A threonine in an exposed loop marks this site on the target, an 8-oxo-dGTP diphosphatase from Desulfovibrionaceae. The binder is a nanobody of 120 residues. Every structure and effect described here is a computational prediction, and none has been checked by experiment.

Target sequence: MLHHNEYTNPLNVVCGILWRNERFLATQRPVNQSHAGYWEFPGGKVELGETLHIALKRELKEELGTTIFSPTFYCKINHNYGVTPLLIHFFQITVFEGEPTPLEGQTLSWITPKEANNLQFLEADKFLLQQLQQR

Starting nanobody: QVQLQESGGGLVQAGGSLRLSCAASGRTSSIIQMAWFRQTPGKEREFVAAISRYSSNTLYADSVKGRLTISRGNAKNTVSLQMNVLKPDDTAVYYCAANTDPKVPVYDYWGQGTQVTVSS

Predicted starting complex, target first:
């Protein structure tokens, strides 16, 4: 059986924590998506040939119409489900241009880390929320 | 959107072999991993095997380990299920499935299924 030990493991995902006045931007999945109604952070898969920062900029422009500047690494989380290991990289963003707009049918909300306890977030995001709440 | 089409099902005697294939089309770049499930009438779908789009990583149900092998097909965007030493209990409709969501462990696209019948 061919064992593949080449170079693209794990799959990298980038997510942005956009801050405004002690509140971060959360996005709610629309009714036609899996886990509809769950909240998450905007972001997506890093594509072939992209750096993390290039992927983050692309994803936030596509999802929100927002151009970000000087993102800073916050944490990374190993998230393994099925056969594809995932590494989710979270970046903090305090400088951005263009009011975030729900370009993919999502609902947007600016919430404090404490208020996030009242919303149903994806399991993959719960460790990050715990970290934000310890600030 | 992703479409999945299974092939290779049929009738085989116990102890025999079959090779199933699944071809993906559409937005195949969104696929993270692919899997085979199977279902007998009156029961829930049962996981059989999965393979990553991004590596050779595989996972098998205990009931099929060592007899069934998932692999990438020769054609682009295909996966195969090599089924050896088949038993009557392997009789089922076999479904190909794909996961495209990087943050939740769900298979959001499914094929129509292909019947496998193992006679004693």
């Amino acid at each position: 059986m061919l064992h593949h030990n080449e170079y693209t493991n794990p799959l990298n995902v980038v997510c942005g924590i956009l801050w405004r006045n002690e509140r971060f931007l959360a996005t709610q999945r629309p009714v036609n998506q899996s886990h509809a109604g769950y909240w998450e952070f905007p972001g997506g898969k890093v594509e072939l040939g992209e750096t993390l920062h290039i992927a983050l900029k692309r994803e936030l422009k596509e999802e929100l119409g927002t151009t970000i500047f000087s993102p800073t690494f916050y944490c990374k989380i190993n998230h393994n489900y099925g056969v594809t290991p995932l590494l989710i990289h979270f970046f903090q963003i305090t400088v951005f241009e263009g009011e975030p707009t729900p370009l993919e049918g999502q609902t947007l909300s600016w919430i404090t880390p404490k208020e996030a306890n009242n919303l149903q977030f994806l399991e993959a995001d719960k460790f990050l929320l715990q970290q934000l709440q310890q600030r | 959107q992703v479409q999945l089409q299974e092939s290779g099902g049929g009738l085989v005697q116990a102890g025999g072999s079959l090779r199933l294939s699944c071809a993906a089309s559409g937005r195949t770049s969104s696929i993270i991993q692919m899997a085979w499930f199977r279902q007998t009438p009156g029961k829930e779908r049962e996981f059989v095997a999965a393979i990553s789009r991004y590596s050779s990583n595989t996972l098998y149900a205990d009931s099929v380990k060592g007899r069934l092998t998932i692999s990438r097909g020769n054609a682009k965007n295909t996966v195969s299920l090599q089924m050896n030493v088949l038993k009557p209990d392997d009789t089922a409709v076999y479904y190909c499935a794909a996961n495209t969501d990087p943050k939740v462990p769900v298979y959001d696209y499914w094929g129509q299924g292909t019947q496998v019948t193992v006679s004693s």

Numbering runs sequentially along each chain, without an antibody scheme. The threonine is the target's T84, which, with its neighbor V83, meets the nanobody's CDR1 and CDR2 loops. CDR3 reaches the target's charged R29, E40 and D125. Each round modifies the baseline, the best design so far, and is compared with it.

## Round 1: positions 32 and 58

Q: The binder's I32 in CDR1 rests against the target's L11, K45 and T84, while its T58 in CDR2 only grazes target V83. What do I32L and T58D do together?

A: The pair is predicted to destabilize the complex, so the baseline stays. L32 keeps the contact with L11 and a backbone hydrogen bond to T84, but stops packing against K45 and T84. D58 hardly reaches the target. Leucine's different branching may fit less well, though either replacement could be responsible.

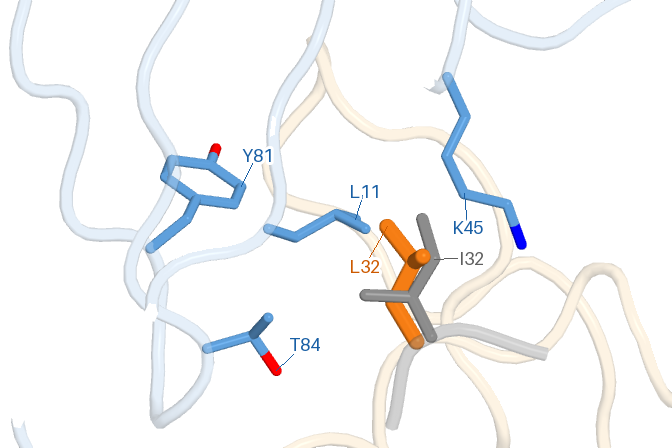
I32L beside target L11, K45, Y81 and T84, with the old side chain gray, the new one orange and target residues blue. Throughout, dashed lines are the polar contacts of just the one model drawn; the discussion ignores those that don't recur across predictions.

## Round 2: position 102

Q: In CDR3, the binder's P102 leans on the target's K45. How does P102L fare?

A: The prediction is essentially unchanged, and proline stays. L102 reaches the target's V13 and G44 as well as K45, but binder S30 loses its hydrogen bond to K45 and binder I32 leaves target L11. The gains and losses may cancel.

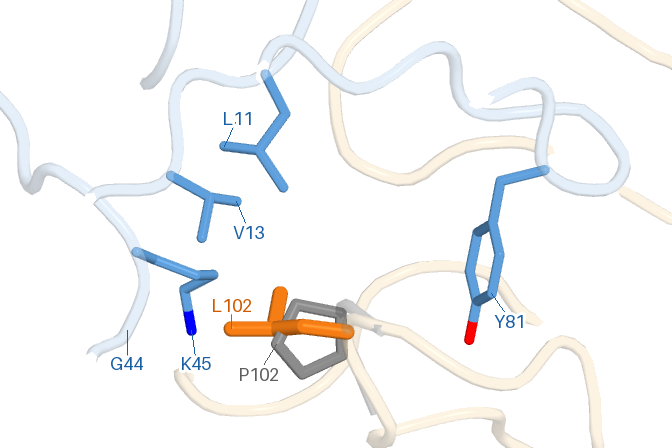
P102L with target L11, V13, G44, K45 and Y81.

## Round 3: position 29

Q: The binder's S29 in CDR1 just brushes the target's K45. What follows from S29A?

A: No real effect is expected, and the baseline holds. A29 forms a backbone hydrogen bond to K45, which needs no particular side chain. The serine hydroxyl therefore seems dispensable.

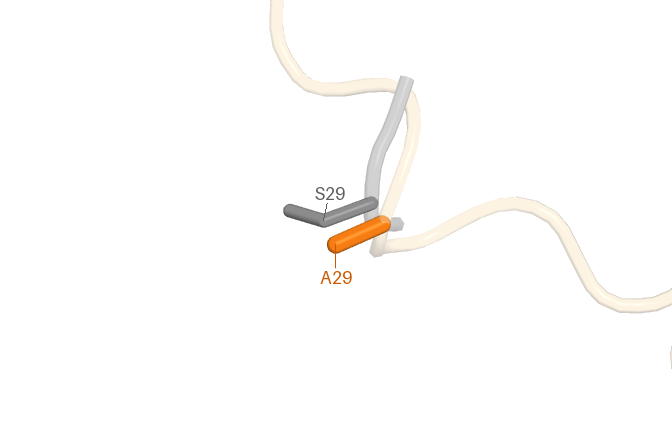
S29A, with no target residue near enough to draw.

## Round 4: position 104

Q: The binder's V104 in CDR3 sits against the target's H35 and L122. What happens with V104W?

A: It is predicted to destabilize the complex severely and is dropped. The variant cannot be placed on the target reliably, so its contacts are unknown. A plausible explanation is that a space suited to valine cannot hold tryptophan's double ring.

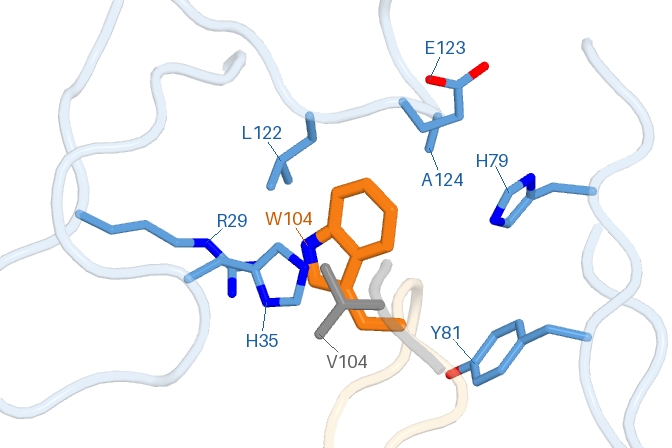
V104W laid onto the earlier design's pose, near target R29, H35, H79, Y81 and L122.

## Round 5: position 56

Q: The binder's S56 in CDR2 has no lasting contact with the target. What does S56Q do?

A: The predicted effect is negligible, so serine remains. Q56 finds no consistent partner either, although the neighboring binder N57 now touches target Y7. A polar side chain here probably stays mostly in water.

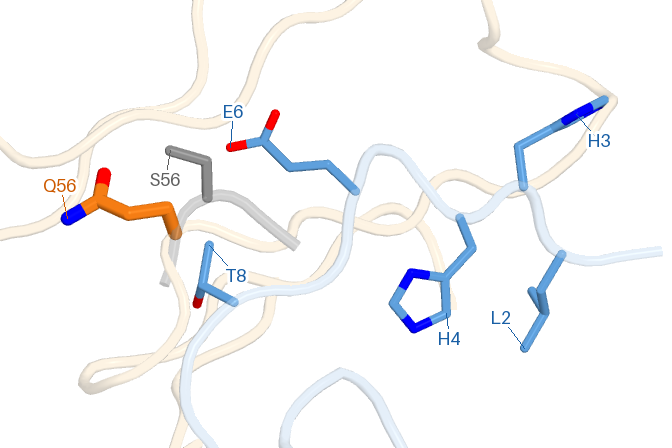
S56Q near target L2, H3, H4, E6 and T8.

## Round 6: positions 102 and 103

Q: Binder P102 touches target K45, while binder K103 forms salt bridges with the target's E40 and D125 and lies against its L122. How do P102V and K103R fare together?

A: They are predicted to stabilize the complex, and both enter the baseline. V102 packs against target V13 instead of K45, and R103 keeps all of lysine's partners. Binder Y54 gains a hydrogen bond to K45, while binder S30 loses its own and binder I32 packs less extensively. Valine suits a nonpolar neighbor, and arginine's broad charged tip may span the acidic residues better, but the credit cannot be divided.

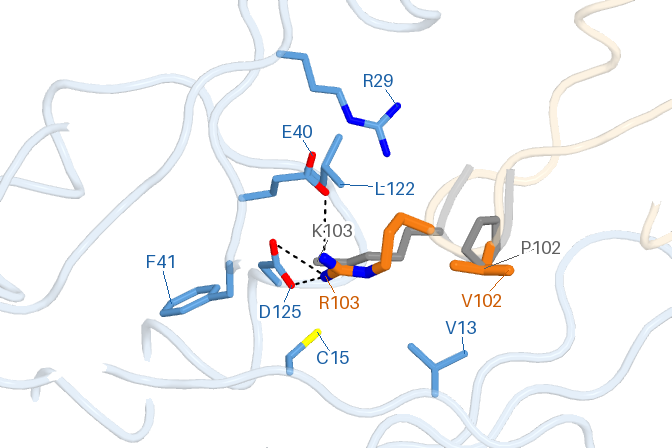
P102V and K103R among target V13, C15, R29, E40, L122 and D125.

## Round 7: position 53

Q: The binder's R53 in CDR2 has no steady partner on the target. What is the effect of R53L?

A: The complex is expected to be about as stable as before, and arginine is kept. L53 meets target Y7, and binder S55 engages target V83 and P85. Binder I32 regains packing against target T84 but loses its backbone hydrogen bond there, which may offset the additions.

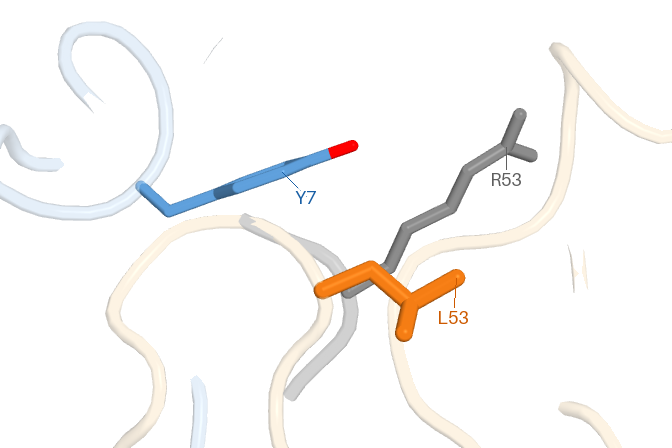
R53L beside target Y7.

## Round 8: positions 32 and 106

Q: Binder I32 touches target L11 and hydrogen-bonds through its backbone to target T84. Binder V106 in CDR3 skims the target's S34 and H35. What comes of I32V with V106F?

A: This combination is expected to hurt and is set aside. V32 retains both interactions and also packs against T84, while F106 settles against S34 and H35. These added contacts do not explain the decline, and this round cannot assign it to either replacement.

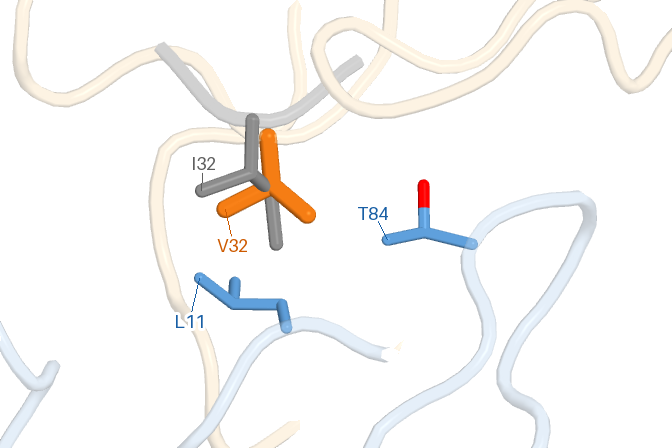
I32V with target L11 and T84.

## Round 9: positions 55 and 59

Q: In CDR2, binder S55 lightly touches the target's N9 and V83, and binder L59 rests on V83. How do S55A and L59R perform?

A: The prediction hardly moves, and neither is adopted. A55 has no consistent contact, R59 only grazes V83, and binder S52 stops packing against target T84. The original contacts at these two positions appear to be peripheral.

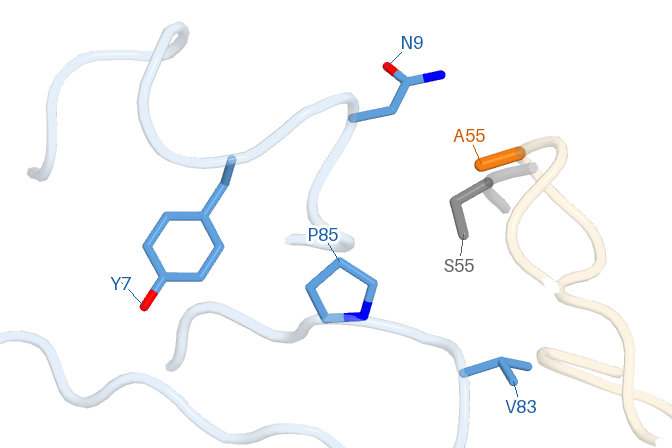
S55A near target Y7, N9, V83 and P85.

## Round 10: positions 105 and 106

Q: The binder's P105 in CDR3 lies against target Y81, and its V106 skims target S34 and H35. What do P105D and V106I bring?

A: Their predicted effect is neutral, leaving the baseline in place. D105 still meets Y81, and I106 remains at the fringe. Binder R103 picks up target C15, while binder S52 loses packing against target T84. Proline's ring does not seem essential at 105.

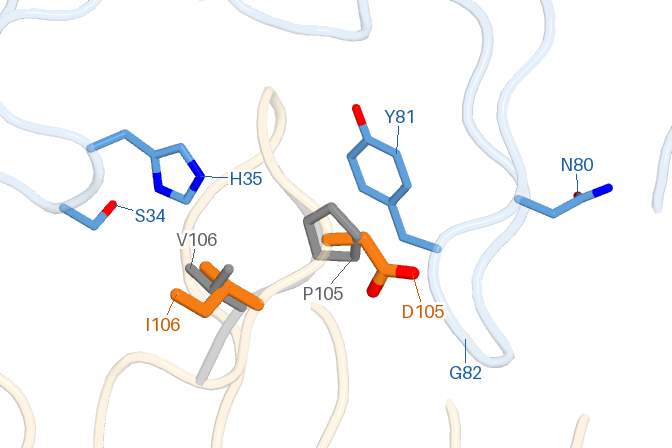
P105D and V106I with target S34, H35, N80, Y81 and G82.

## Round 11: position 33

Q: The binder's Q33 in CDR1 hydrogen-bonds to the backbone of target V83 and T84 and to the T84 side chain, and it packs against V83. What does Q33D do?

A: It is expected to help and becomes part of the baseline. D33 makes the same contacts, while binder I32 regains packing against T84 and binder A50 eases away from V83. The contacts alone say little about the gain. A short, charged carboxylate may accept the loop's hydrogen bonds more firmly than a flexible amide.

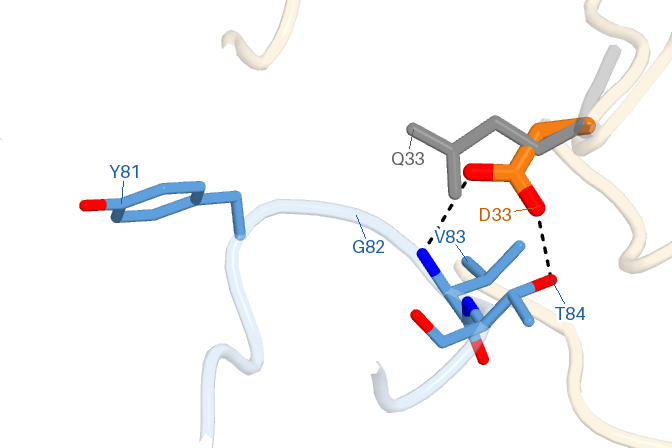
Q33D against target Y81, G82, V83 and T84.

## Round 12: position 56

Q: Binder S56 still lacks a steady partner on the target. How does S56D fare?

A: No appreciable change is predicted, so the baseline stands. Like glutamine before it, D56 makes no lasting contact, and its charge probably faces water.

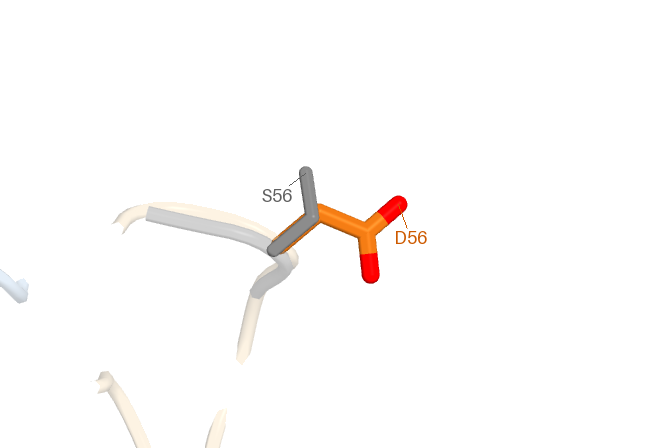
S56D, with no target residue within drawing range.

## Round 13: position 50

Q: The binder's A50 in CDR2 sits just within reach of target V83. What follows from A50Y?

A: It is expected to hurt badly, and alanine stays. No trustworthy arrangement of the complex emerges. Tyrosine's ring probably takes up room that the target's V83 loop needs.

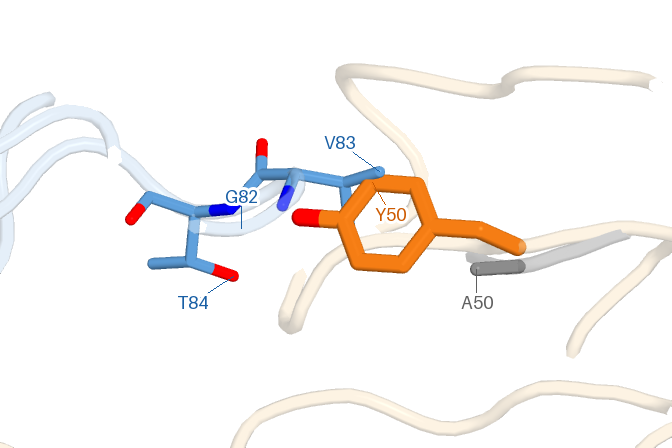
A50Y laid onto the earlier design's pose, beside target G82, V83 and T84.

## Round 14: positions 32 and 56

Q: Binder I32 packs against target L11 and T84 and makes a backbone hydrogen bond to T84, while binder S56 has no regular contact. What happens with I32V and S56D?

A: Together they are predicted to destabilize the complex and are discarded. V32 keeps T84 but loses L11, and binder D33 loses its hydrogen bonds to the backbone of target V83 and T84. D56 remains free. Since S56D alone is neutral on this baseline, I32V is the likely cause. Isoleucine's exact size and shape may help seat the loop, which also fits rounds 1 and 8.

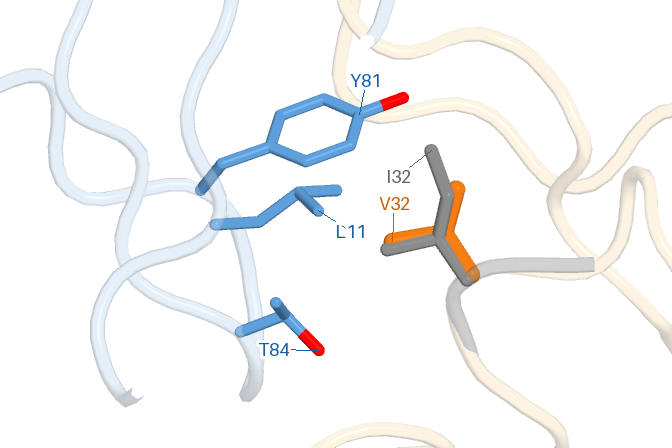
I32V near target L11, Y81 and T84.

## Round 15: position 33

Q: Binder D33 hydrogen-bonds to the target's V83 and T84 and packs against V83. What is the effect of D33S?

A: The replacement is expected to hurt, so aspartate is retained. S33 scarcely reaches either residue, and the hydrogen bonds disappear. Binder I32, S52 and Y54 all stop packing against T84, although binder A50 returns to V83. Serine is probably too short to hold the loop as glutamine and aspartate do.

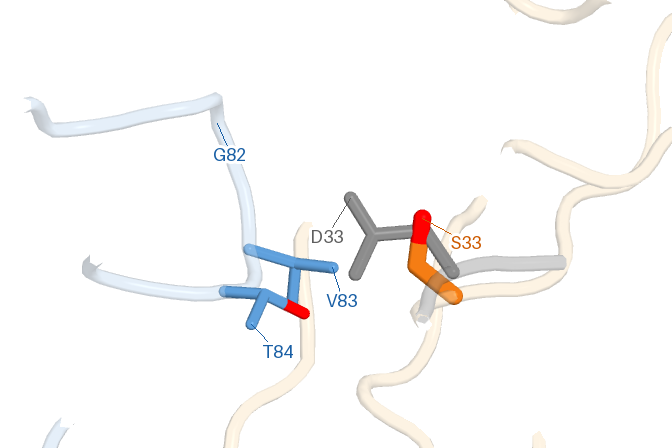
D33S with target G82, V83 and T84.

## Round 16: positions 29 and 52

Q: Binder S29 now makes a backbone hydrogen bond to target K45. Binder S52 in CDR2 nestles against target V83 and T84 and hydrogen-bonds to T84. How do S29E and S52R fare?

A: A large destabilization is predicted, and the baseline is kept. The nanobody shifts on the target, with E29 only brushing K45. R52 hydrogen-bonds to the backbone of target N9 and lies along P10, L11 and T84. Binder I32 and D33 lose their hydrogen bonds involving the backbone at the V83–T84 loop. Arginine's bulk may pry that loop away, though S29E could contribute.

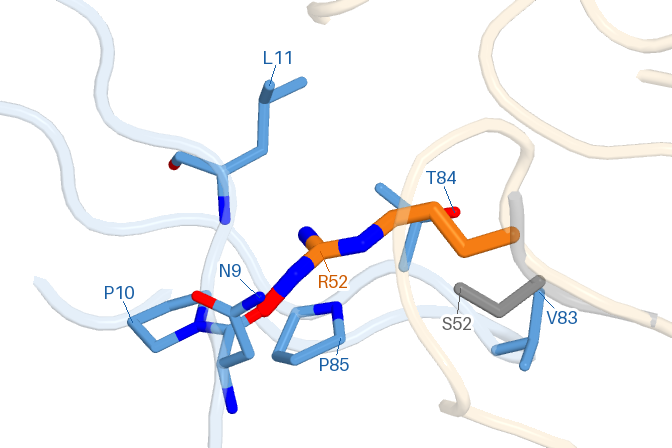
S52R among target N9, P10, L11, V83, T84 and P85.

## Round 17: positions 56 and 105

Q: Binder S56 has no steady contact, and binder P105 rests on target Y81. What do S56D and P105F do together?

A: They are predicted to stabilize the complex, and both are carried forward. F105 covers target G82 as well as Y81, binder A50 again packs against target V83, and D56 merely grazes target N5. Because S56D alone is neutral, P105F probably supplies the gain. Its aromatic ring offers tyrosine and glycine a broader surface than proline or aspartate does.

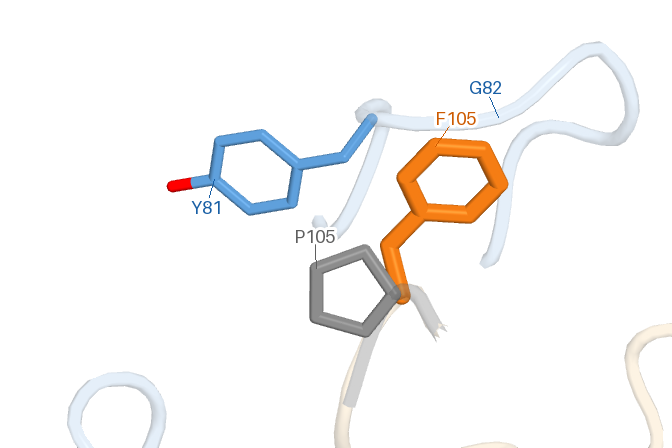
P105F against target Y81 and G82.

## What this target wants from a binder

The best design is the one from round 17, carrying Q33D, S56D, P102V, K103R and P105F. Its modelled interface is confident, and its complex is predicted to be far more stable than the starting one.

Final nanobody: QVQLQESGGGLVQAGGSLRLSCAASGRTSSIIDMAWFRQTPGKEREFVAAISRYSDNTLYADSVKGRLTISRGNAKNTVSLQMNVLKPDDTAVYYCAANTDVRVFVYDYWGQGTQVTVSS

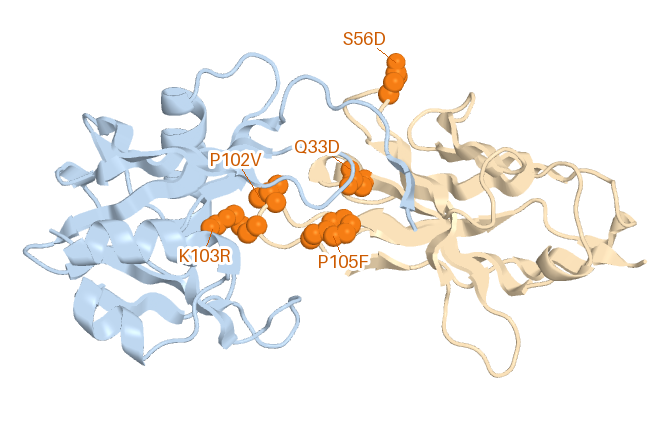
The final complex, with the target pale blue, the binder pale orange and side chains that differ from the start as orange spheres.

The predictions favor a close grip on the target's V83–T84 loop. Aspartate at binder position 33 supplies hydrogen bonds, and isoleucine at 32 packs against target L11 and T84. The small binder residues A50 and S52 leave the loop room, with binder Y54 and N57 completing its surroundings.

In CDR3, they favor arginine at 103 for the target's E40 and D125, together with valine at 102 against target V13. Binder D101 pairs with target R29 in the starting and final designs, though it is never varied. Compact valine suits 104, between target H35 and L122, and an aromatic ring suits 105, over target Y81 and G82.

Binder positions 53, 55, 56 and 59 appear tolerant of the replacements tried, as does 29 of alanine. The predictions argue against large rings at 50 or 104, serine at 33, and probably against arginine at 52 or trading isoleucine at 32 for valine or leucine. Above all, they disfavor extra contacts that come at the cost of the hydrogen bonds to the target's V83–T84 loop.